Swapping residues in a minibinder against a DUF86 protein

The target was a DUF86 domain-containing protein from Planctomycetota.

Target sequence: MRRDPDRDDGAYLWDMLRHAEELVRIAGSRTIEDLKSDRIFRLAVERLIEIIGEASRSVGDETRRRHANIQWRAIEAQRHVLAHEYGDIDVHKIWRVVTTHVPELIEQLRPIVPDPPPDPLPEE

Starting binder: QVINLEALNDEEMERLSAELEAMRKELARAGAAGKMSPAAFDRGQERYVRIVPILDYFDERRDRR

In silico complex, binder last:
Amino acid sequence: MRRDPDRDDGAYLWDMLRHAEELVRIAGSRTIEDLKSDRIFRLAVERLIEIIGEASRSVGDETRRRHANIQWRAIEAQRHVLAHEYGDIDVHKIWRVVTTHVPELIEQLRPIVPDPPPDPLPEE
Amino acid sequence: QVINLEALNDEEMERLSAELEAMRKELARAGAAGKMSPAAFDRGQERYVRIVPILDYFDERRDRR
């Protein structure tokens, strides 16, 4: 009701792309061993994955059907592994997201994200 | 017909991996072709949810070899 679905979806797609690109940038030349040993790096990766997944969940159904090559539900499910691990994070699953799924998502998002970014999302 | 992924030998793993990757690529091609009906979208997205973790497991197993 207070949303404009066409504007909001563009903003969510842009937010997904921005944070996916940030995730690849901070991972850089790091390895899975850095994910195990560098708590600050790991927390940043986990937070970026959560942001991408939340933005993905917010994209409207019609937009998702228009871009069904994107694995929307699998992306949303990735954040559940992070949010529900009790004291034992599966770093191999996180690393698969960083090295395989996020780069693919970037390739899928770039052609569909508006060139001028939409209004910023009010995320907390 | 339950498949125990850990019991597969490397040849069986690679054969199944190739089949699932081909399926994933076809899902992506079909999804890029245009807007899907809700039913087709649901089916495709459910297939991603089922096959992506298996492909991830195979990638992890290859990395450990």

All structures and binding effects described here were computed, not measured.

The first mutant combined p.Gly31Phe and p.Glu46Ile. Binder Gly31 had made a backbone hydrogen bond with target Ala68, and Glu46 a salt bridge with target Arg73. It came out far behind the starting binder, the initial reference, and could not be placed reliably on the target. A ring may have crowded the close backbone approach, and isoleucine could not pair with arginine.

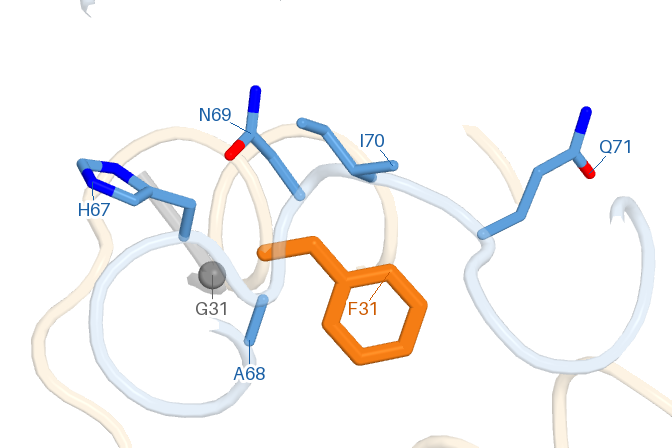
p.Gly31Phe overlaid on the earlier pose near target Ala68 and Asn69, with the old residue gray, the new orange and the target blue. Only one of the repeated predictions is pictured each time, with dashes for its possible hydrogen bonds; the text goes by what most predictions agree on, which may be fewer bonds.

In the binder's loop, p.Lys35Arg and p.Met36Asn replaced a lysine paired with target Glu62 and a methionine touching target Arg65 and Ala68. The prediction put this mutant behind. Neither new residue held a contact, and the binder shifted, losing bonds to target Ala68 and Asn69. Keeping the positive charge was apparently not enough.

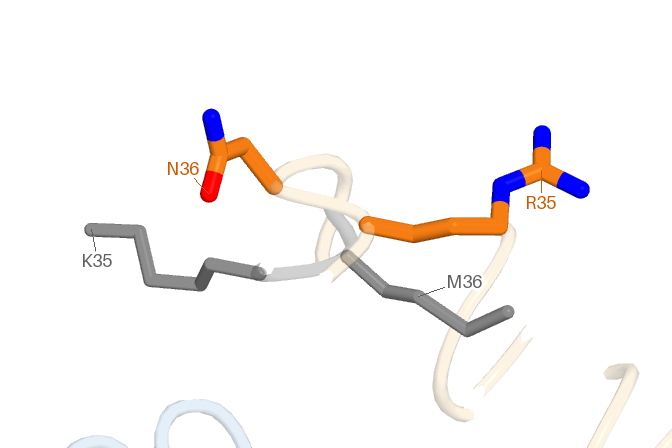
p.Lys35Arg and p.Met36Asn, with the old binder overlaid on the new pose.

Next came p.Pro38Trp and p.Asp59Trp, in the binder's second helix, where the old residues rested on target Arg65 and Arg96, respectively. The mutant fell far behind, with no dependable pose. Either tryptophan may have been too bulky.

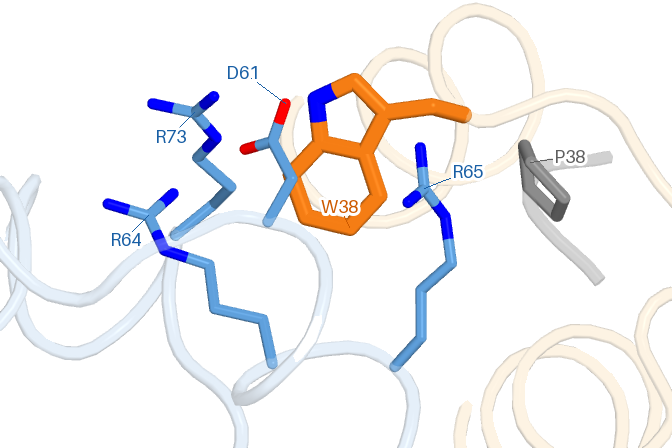
p.Pro38Trp near target Asp61, Arg64, Arg65 and Arg73.

The single swap p.Phe41Tyr added a hydroxyl to a ring lying against target Arg64, Arg65, Ala68 and Trp72. It came out level with the reference and was not kept. Tyrosine touched the same residues, suggesting that the ring did the work.

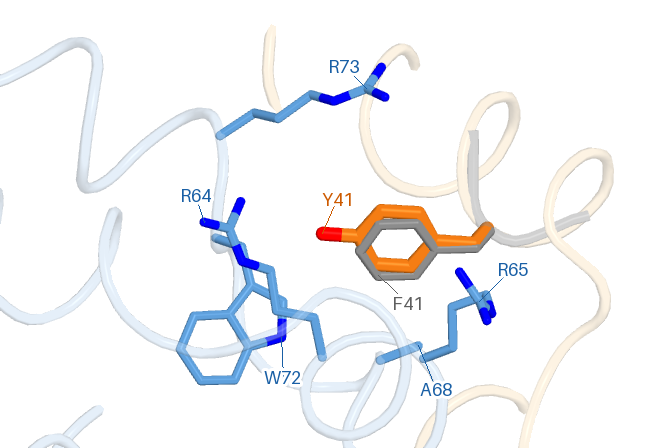
p.Phe41Tyr among target Arg64, Arg65, Ala68, Trp72 and Arg73.

With p.Ser37Gln and p.Asp63Trp, a loop serine grazing target Arg65 and an aspartate paired with target Arg96 both grew larger. This mutant landed far behind, its placement uncertain. The lost salt bridge or the added bulk could have been responsible.

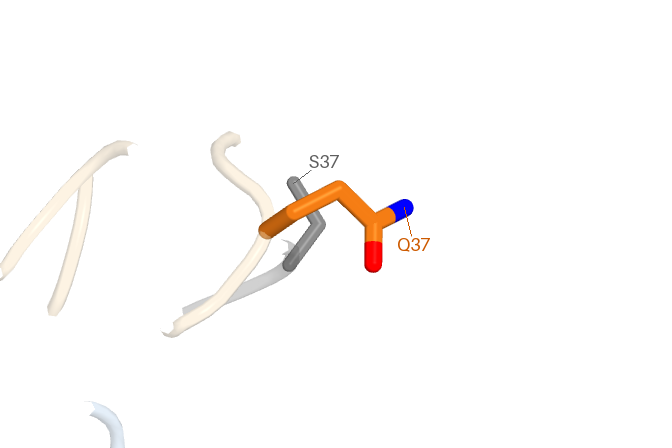
p.Ser37Gln overlaid on the earlier pose.

Another mutant carried p.Asn9Ser and p.Glu60Tyr. Binder Asn9 had no lasting target contact, while Glu60 leaned on target His92. It came out ahead in the prediction and became the reference. Ser9 remained out of contact, whereas Tyr60 spread over target Asp88, Ile89 and His92, its backbone hydrogen bonding to the histidine. The ring plausibly covered this patch better and removed a negative charge near Asp88, though the swaps were not separated.

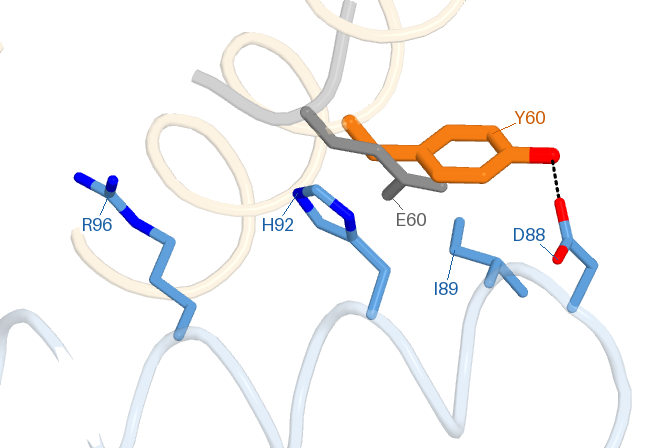
p.Glu60Tyr beside target Asp88, Ile89, His92 and Arg96.

The swaps p.Val49Ile and p.Leu55Phe enlarged a valine packed against target Arg73 and Ala74 and a leucine skimming target Arg96. The result was far behind, without a trustworthy pose. One or both sites may have lacked spare room.

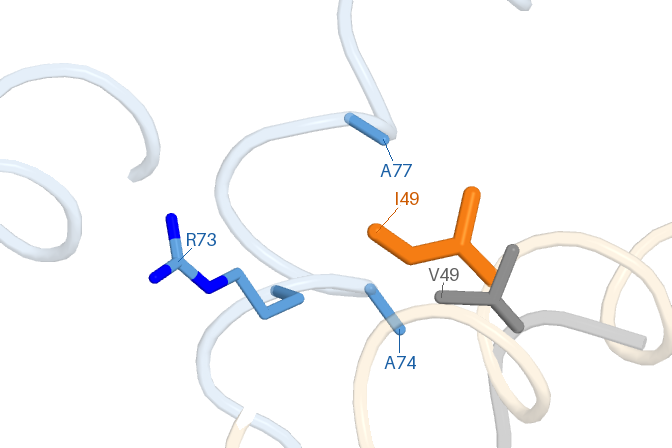
p.Val49Ile near target Arg73, Ala74 and Ala77.

In the binder's first helix, p.Arg24Lys changed the partner of target Glu104 in a salt bridge. The prediction was about even, and the reference stayed. Lysine preserved the bridge, so either positive side chain seemed to serve.

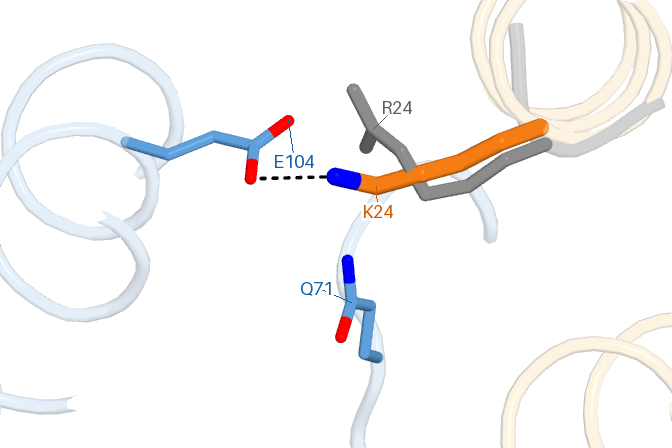
p.Arg24Lys with target Gln71 and Glu104.

Then p.Arg24Ile and p.Lys35Leu put hydrophobic side chains where the binder had salt bridges to target Glu104 and Glu62. The mutant came out far behind, and no convincing pose emerged. Neither replacement could pair with a carboxylate, a likely cost.

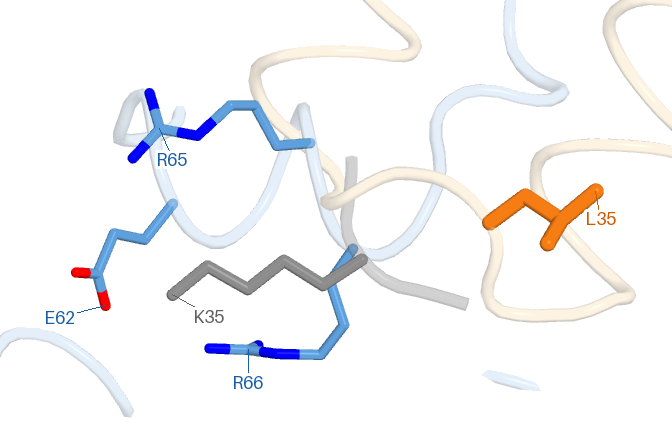
p.Lys35Leu overlaid on the earlier pose near target Glu62, Arg65 and Arg66.

The pair p.Pro38Ala and p.Tyr57Phe trimmed residues that sat against target Arg65 and Ile89, respectively. It finished far behind the reference. Both contacts became marginal, and the binder's loop also lost contacts with target Arg65 and Arg66. Proline may have helped position that loop, although the missing tyrosine hydroxyl could also have mattered.

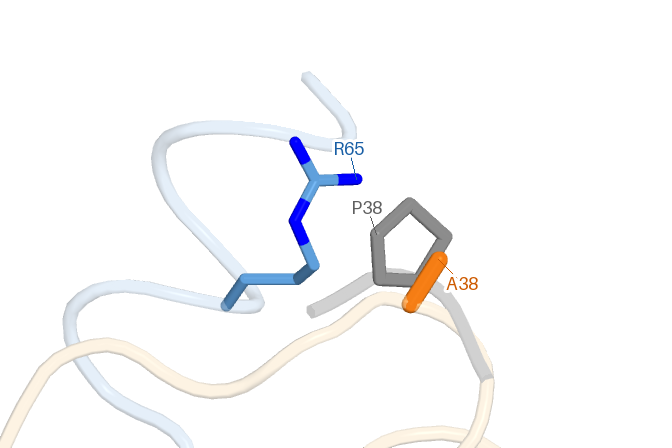
p.Pro38Ala beside target Arg65.

One mutant joined p.Ala28Ile, where alanine only brushed target Asn69, to p.Tyr60Glu, which removed the ring from target Asp88, Ile89 and His92. It drew level in the prediction, leaving the reference unchanged. Ile28 lightly touched target Asn69, Gln71, Glu104 and Gln108, while Glu60 retained only His92. A gain at one site might have offset a loss at the other.

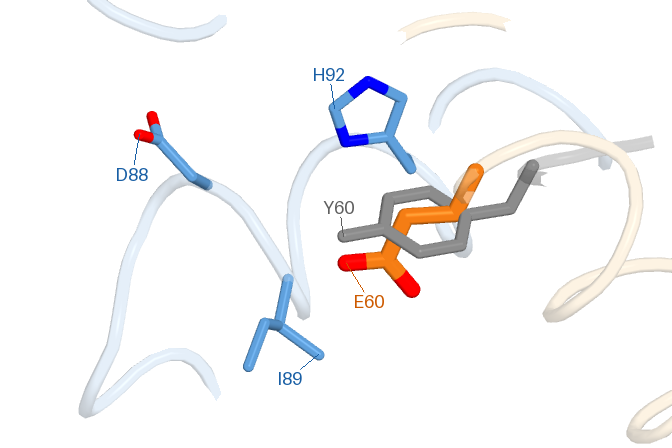
p.Tyr60Glu near target Asp88, Ile89 and His92.

The swaps p.Gln45Glu and p.Glu46Lys altered neighbouring binder residues. Gln45 had hydrogen bonded to the backbone of target Ile70, Trp72 and Arg73, and Glu46 had paired with Arg73. The prediction placed the mutant far behind and gave no reliable pose. Glutamate lacks the amide group that donates hydrogen bonds to backbone carbonyls, and lysine would repel Arg73, so either swap could have hurt.

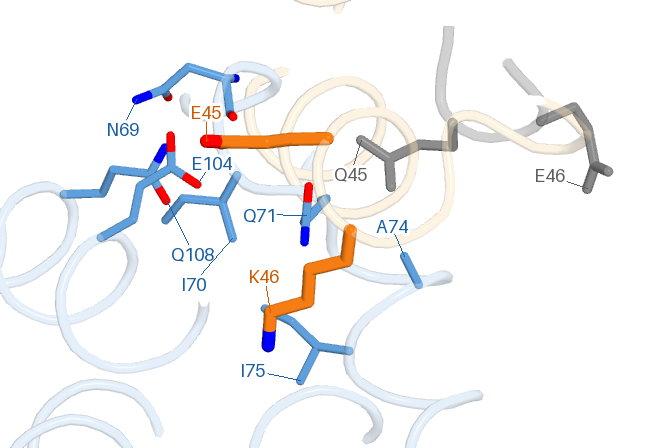
p.Gln45Glu and p.Glu46Lys overlaid on the earlier pose near target Asn69, Ile70, Gln71 and Ala74.

Next, p.Ala28Val and p.Val52Thr changed residues with only faint contacts, the former to target Asn69 and the latter to target Gln71 and His101. This mutant roughly matched the reference and was set aside. Val28 reached further but only lightly, and Thr52 merely grazed His101, so neither seemed to add firm packing.

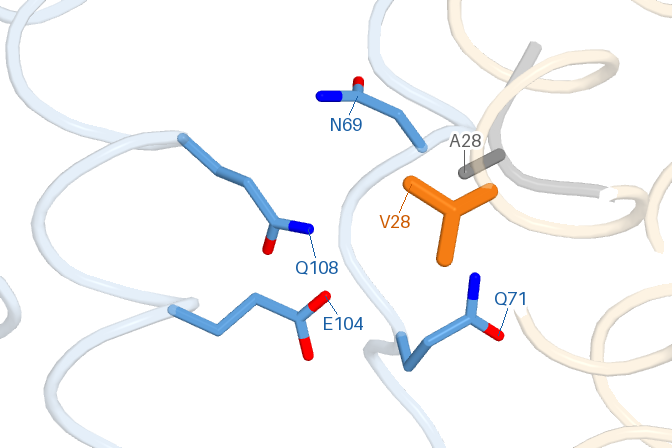
p.Ala28Val near target Asn69, Gln71, Glu104 and Gln108.

On its own, p.Ala28Ile again replaced the alanine brushing target Asn69. It came out ahead and became the reference. Ile28 now packed against Asn69, whose backbone bonded to binder Gly31 instead of Tyr48, and Tyr48 gained contact with target Ala74. The larger side chain probably filled a gap. In hindsight, losing Tyr60 may have masked this benefit earlier.

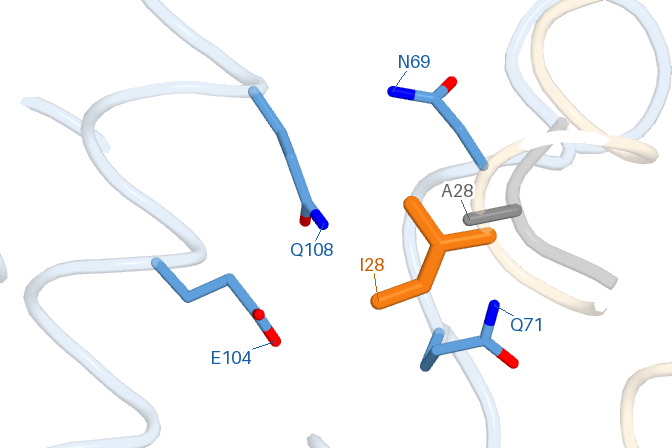
p.Ala28Ile near target Asn69, Gln71, Glu104 and Gln108.

A further mutant combined p.Met36Leu, at a loop residue resting on target Ala68, with p.Phe41Tyr, at the ring against target Arg64, Arg65, Ala68 and Trp72. The prediction showed little difference, and neither swap was kept. Leu36 touched Ala68 more loosely, apparently at little cost, while Tyr41 preserved the ring's contacts.

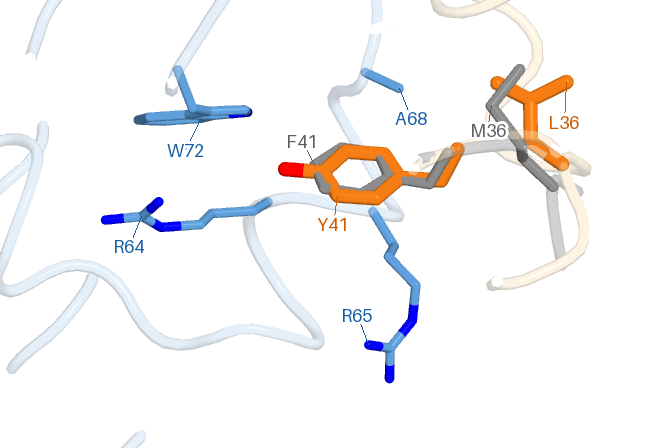
p.Phe41Tyr and p.Met36Leu near target Arg64, Arg65, Ala68 and Trp72.

The same ring swap, p.Phe41Tyr, was then paired with p.Pro53Asp, at a second-helix proline with no lasting target contact. This mutant moved ahead in the prediction, and both swaps entered the reference. Asp53 formed a salt bridge with target Lys93, and binder Tyr48 and Val52 engaged target His101, though Asp56 and Asp59 lost hydrogen bonds. Since Tyr41 alone had been neutral, Asp53 was the likelier contributor, through its charge or by replacing a proline that strained the helix. It was never tested alone.

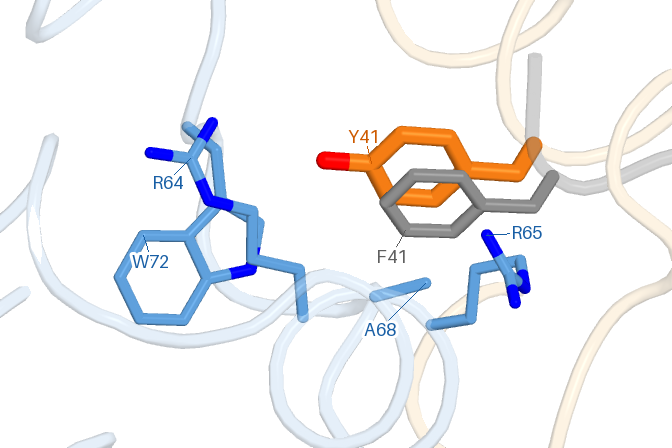
p.Phe41Tyr against target Arg64, Arg65, Ala68 and Trp72.

By itself, p.Leu55Phe replaced a leucine that now packed against target Arg96. It came out behind. Phe55 made only glancing contact, and binder Tyr48 lost its bond to target His101. The rigid ring presumably fitted the arginine less well than leucine had.

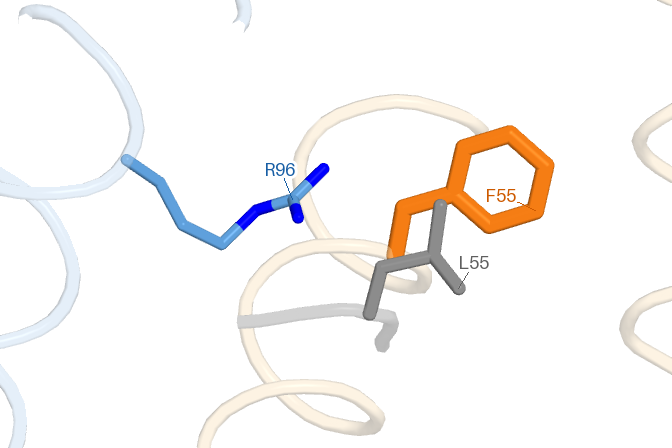
p.Leu55Phe beside target Arg96.

The swaps p.Arg24Lys and p.Tyr48Leu changed the arginine paired with target Glu104 and a tyrosine that lay on target Gln71 and Ala74 while hydrogen bonding to His101. The prediction left this mutant behind the reference. Lys24 kept the salt bridge, but Leu48 retained only Gln71. Because lysine had been tolerated earlier, losing the tyrosine's reach and hydroxyl was the more probable cause.

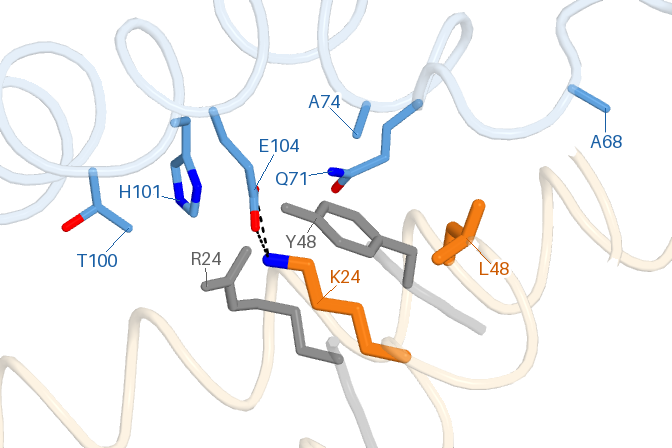
p.Tyr48Leu and p.Arg24Lys near target Gln71, Ala74, His101 and Glu104.

With p.Arg24Asn and p.Val49Gly, the binder gave up the arginine paired with target Glu104 and the valine against target Arg73 and Ala74. The mutant came out far behind. Asn24 only skimmed target Gln71, Gly49 held no contact, and binder Tyr48 lost target Ala74 and His101. Lost charge pairing, lost packing and glycine's tendency to loosen helices could all have contributed.

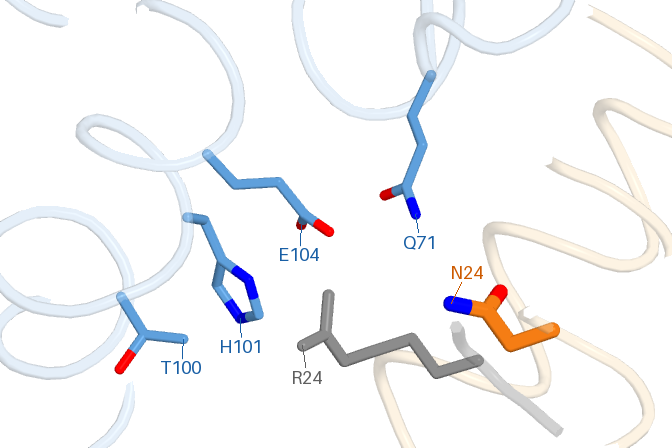
p.Arg24Asn near target Gln71, Thr100, His101 and Glu104.

The best design carried p.Asn9Ser, p.Ala28Ile, p.Phe41Tyr, p.Pro53Asp and p.Glu60Tyr. It came out far ahead of the starting binder in the prediction, with a confidently modelled interface.

Final binder: QVINLEALSDEEMERLSAELEAMRKELIRAGAAGKMSPAAYDRGQERYVRIVDILDYFDYRRDRR

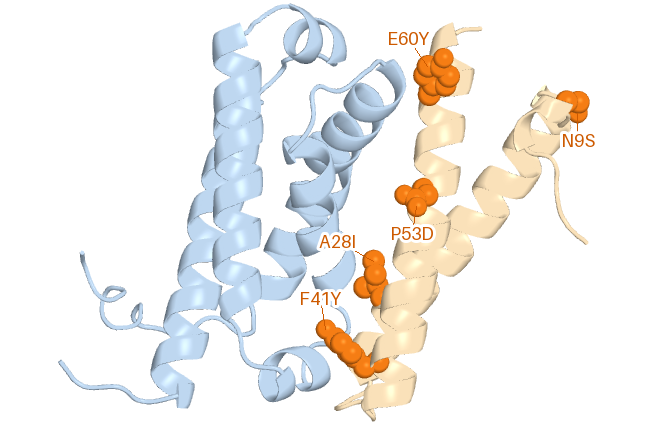
The final complex, with the target pale blue, the binder pale orange and side chains differing from the start as orange spheres.

Around target residues 64 to 74, the predictions favored close packing and backbone hydrogen bonds. The binder supplied these with isoleucine at 28, glycine at 31, proline at 38, either phenylalanine or tyrosine at 41, glutamine at 45 and valine at 49. Tyrosine at 48 linked this region to target His101, and either arginine or lysine at 24 paired with target Glu104.

Around target residues 88 to 96, they favored tyrosines at binder positions 57 and 60, leucine at 55, and acidic side chains facing the target's positive charges. In the final model, binder Asp53 paired with target Lys93, while Glu21, Asp56 and Asp59 paired with target Arg96, and Asp63 with target Lys36.

The predictions disfavored phenylalanine at binder position 55. They also went against mutants that put large rings at 31, 38, 59 or 63, removed the positive charge at 24, changed Gln45 and Glu46, or resized Val49, although those swaps all came in pairs, so their individual costs remained uncertain.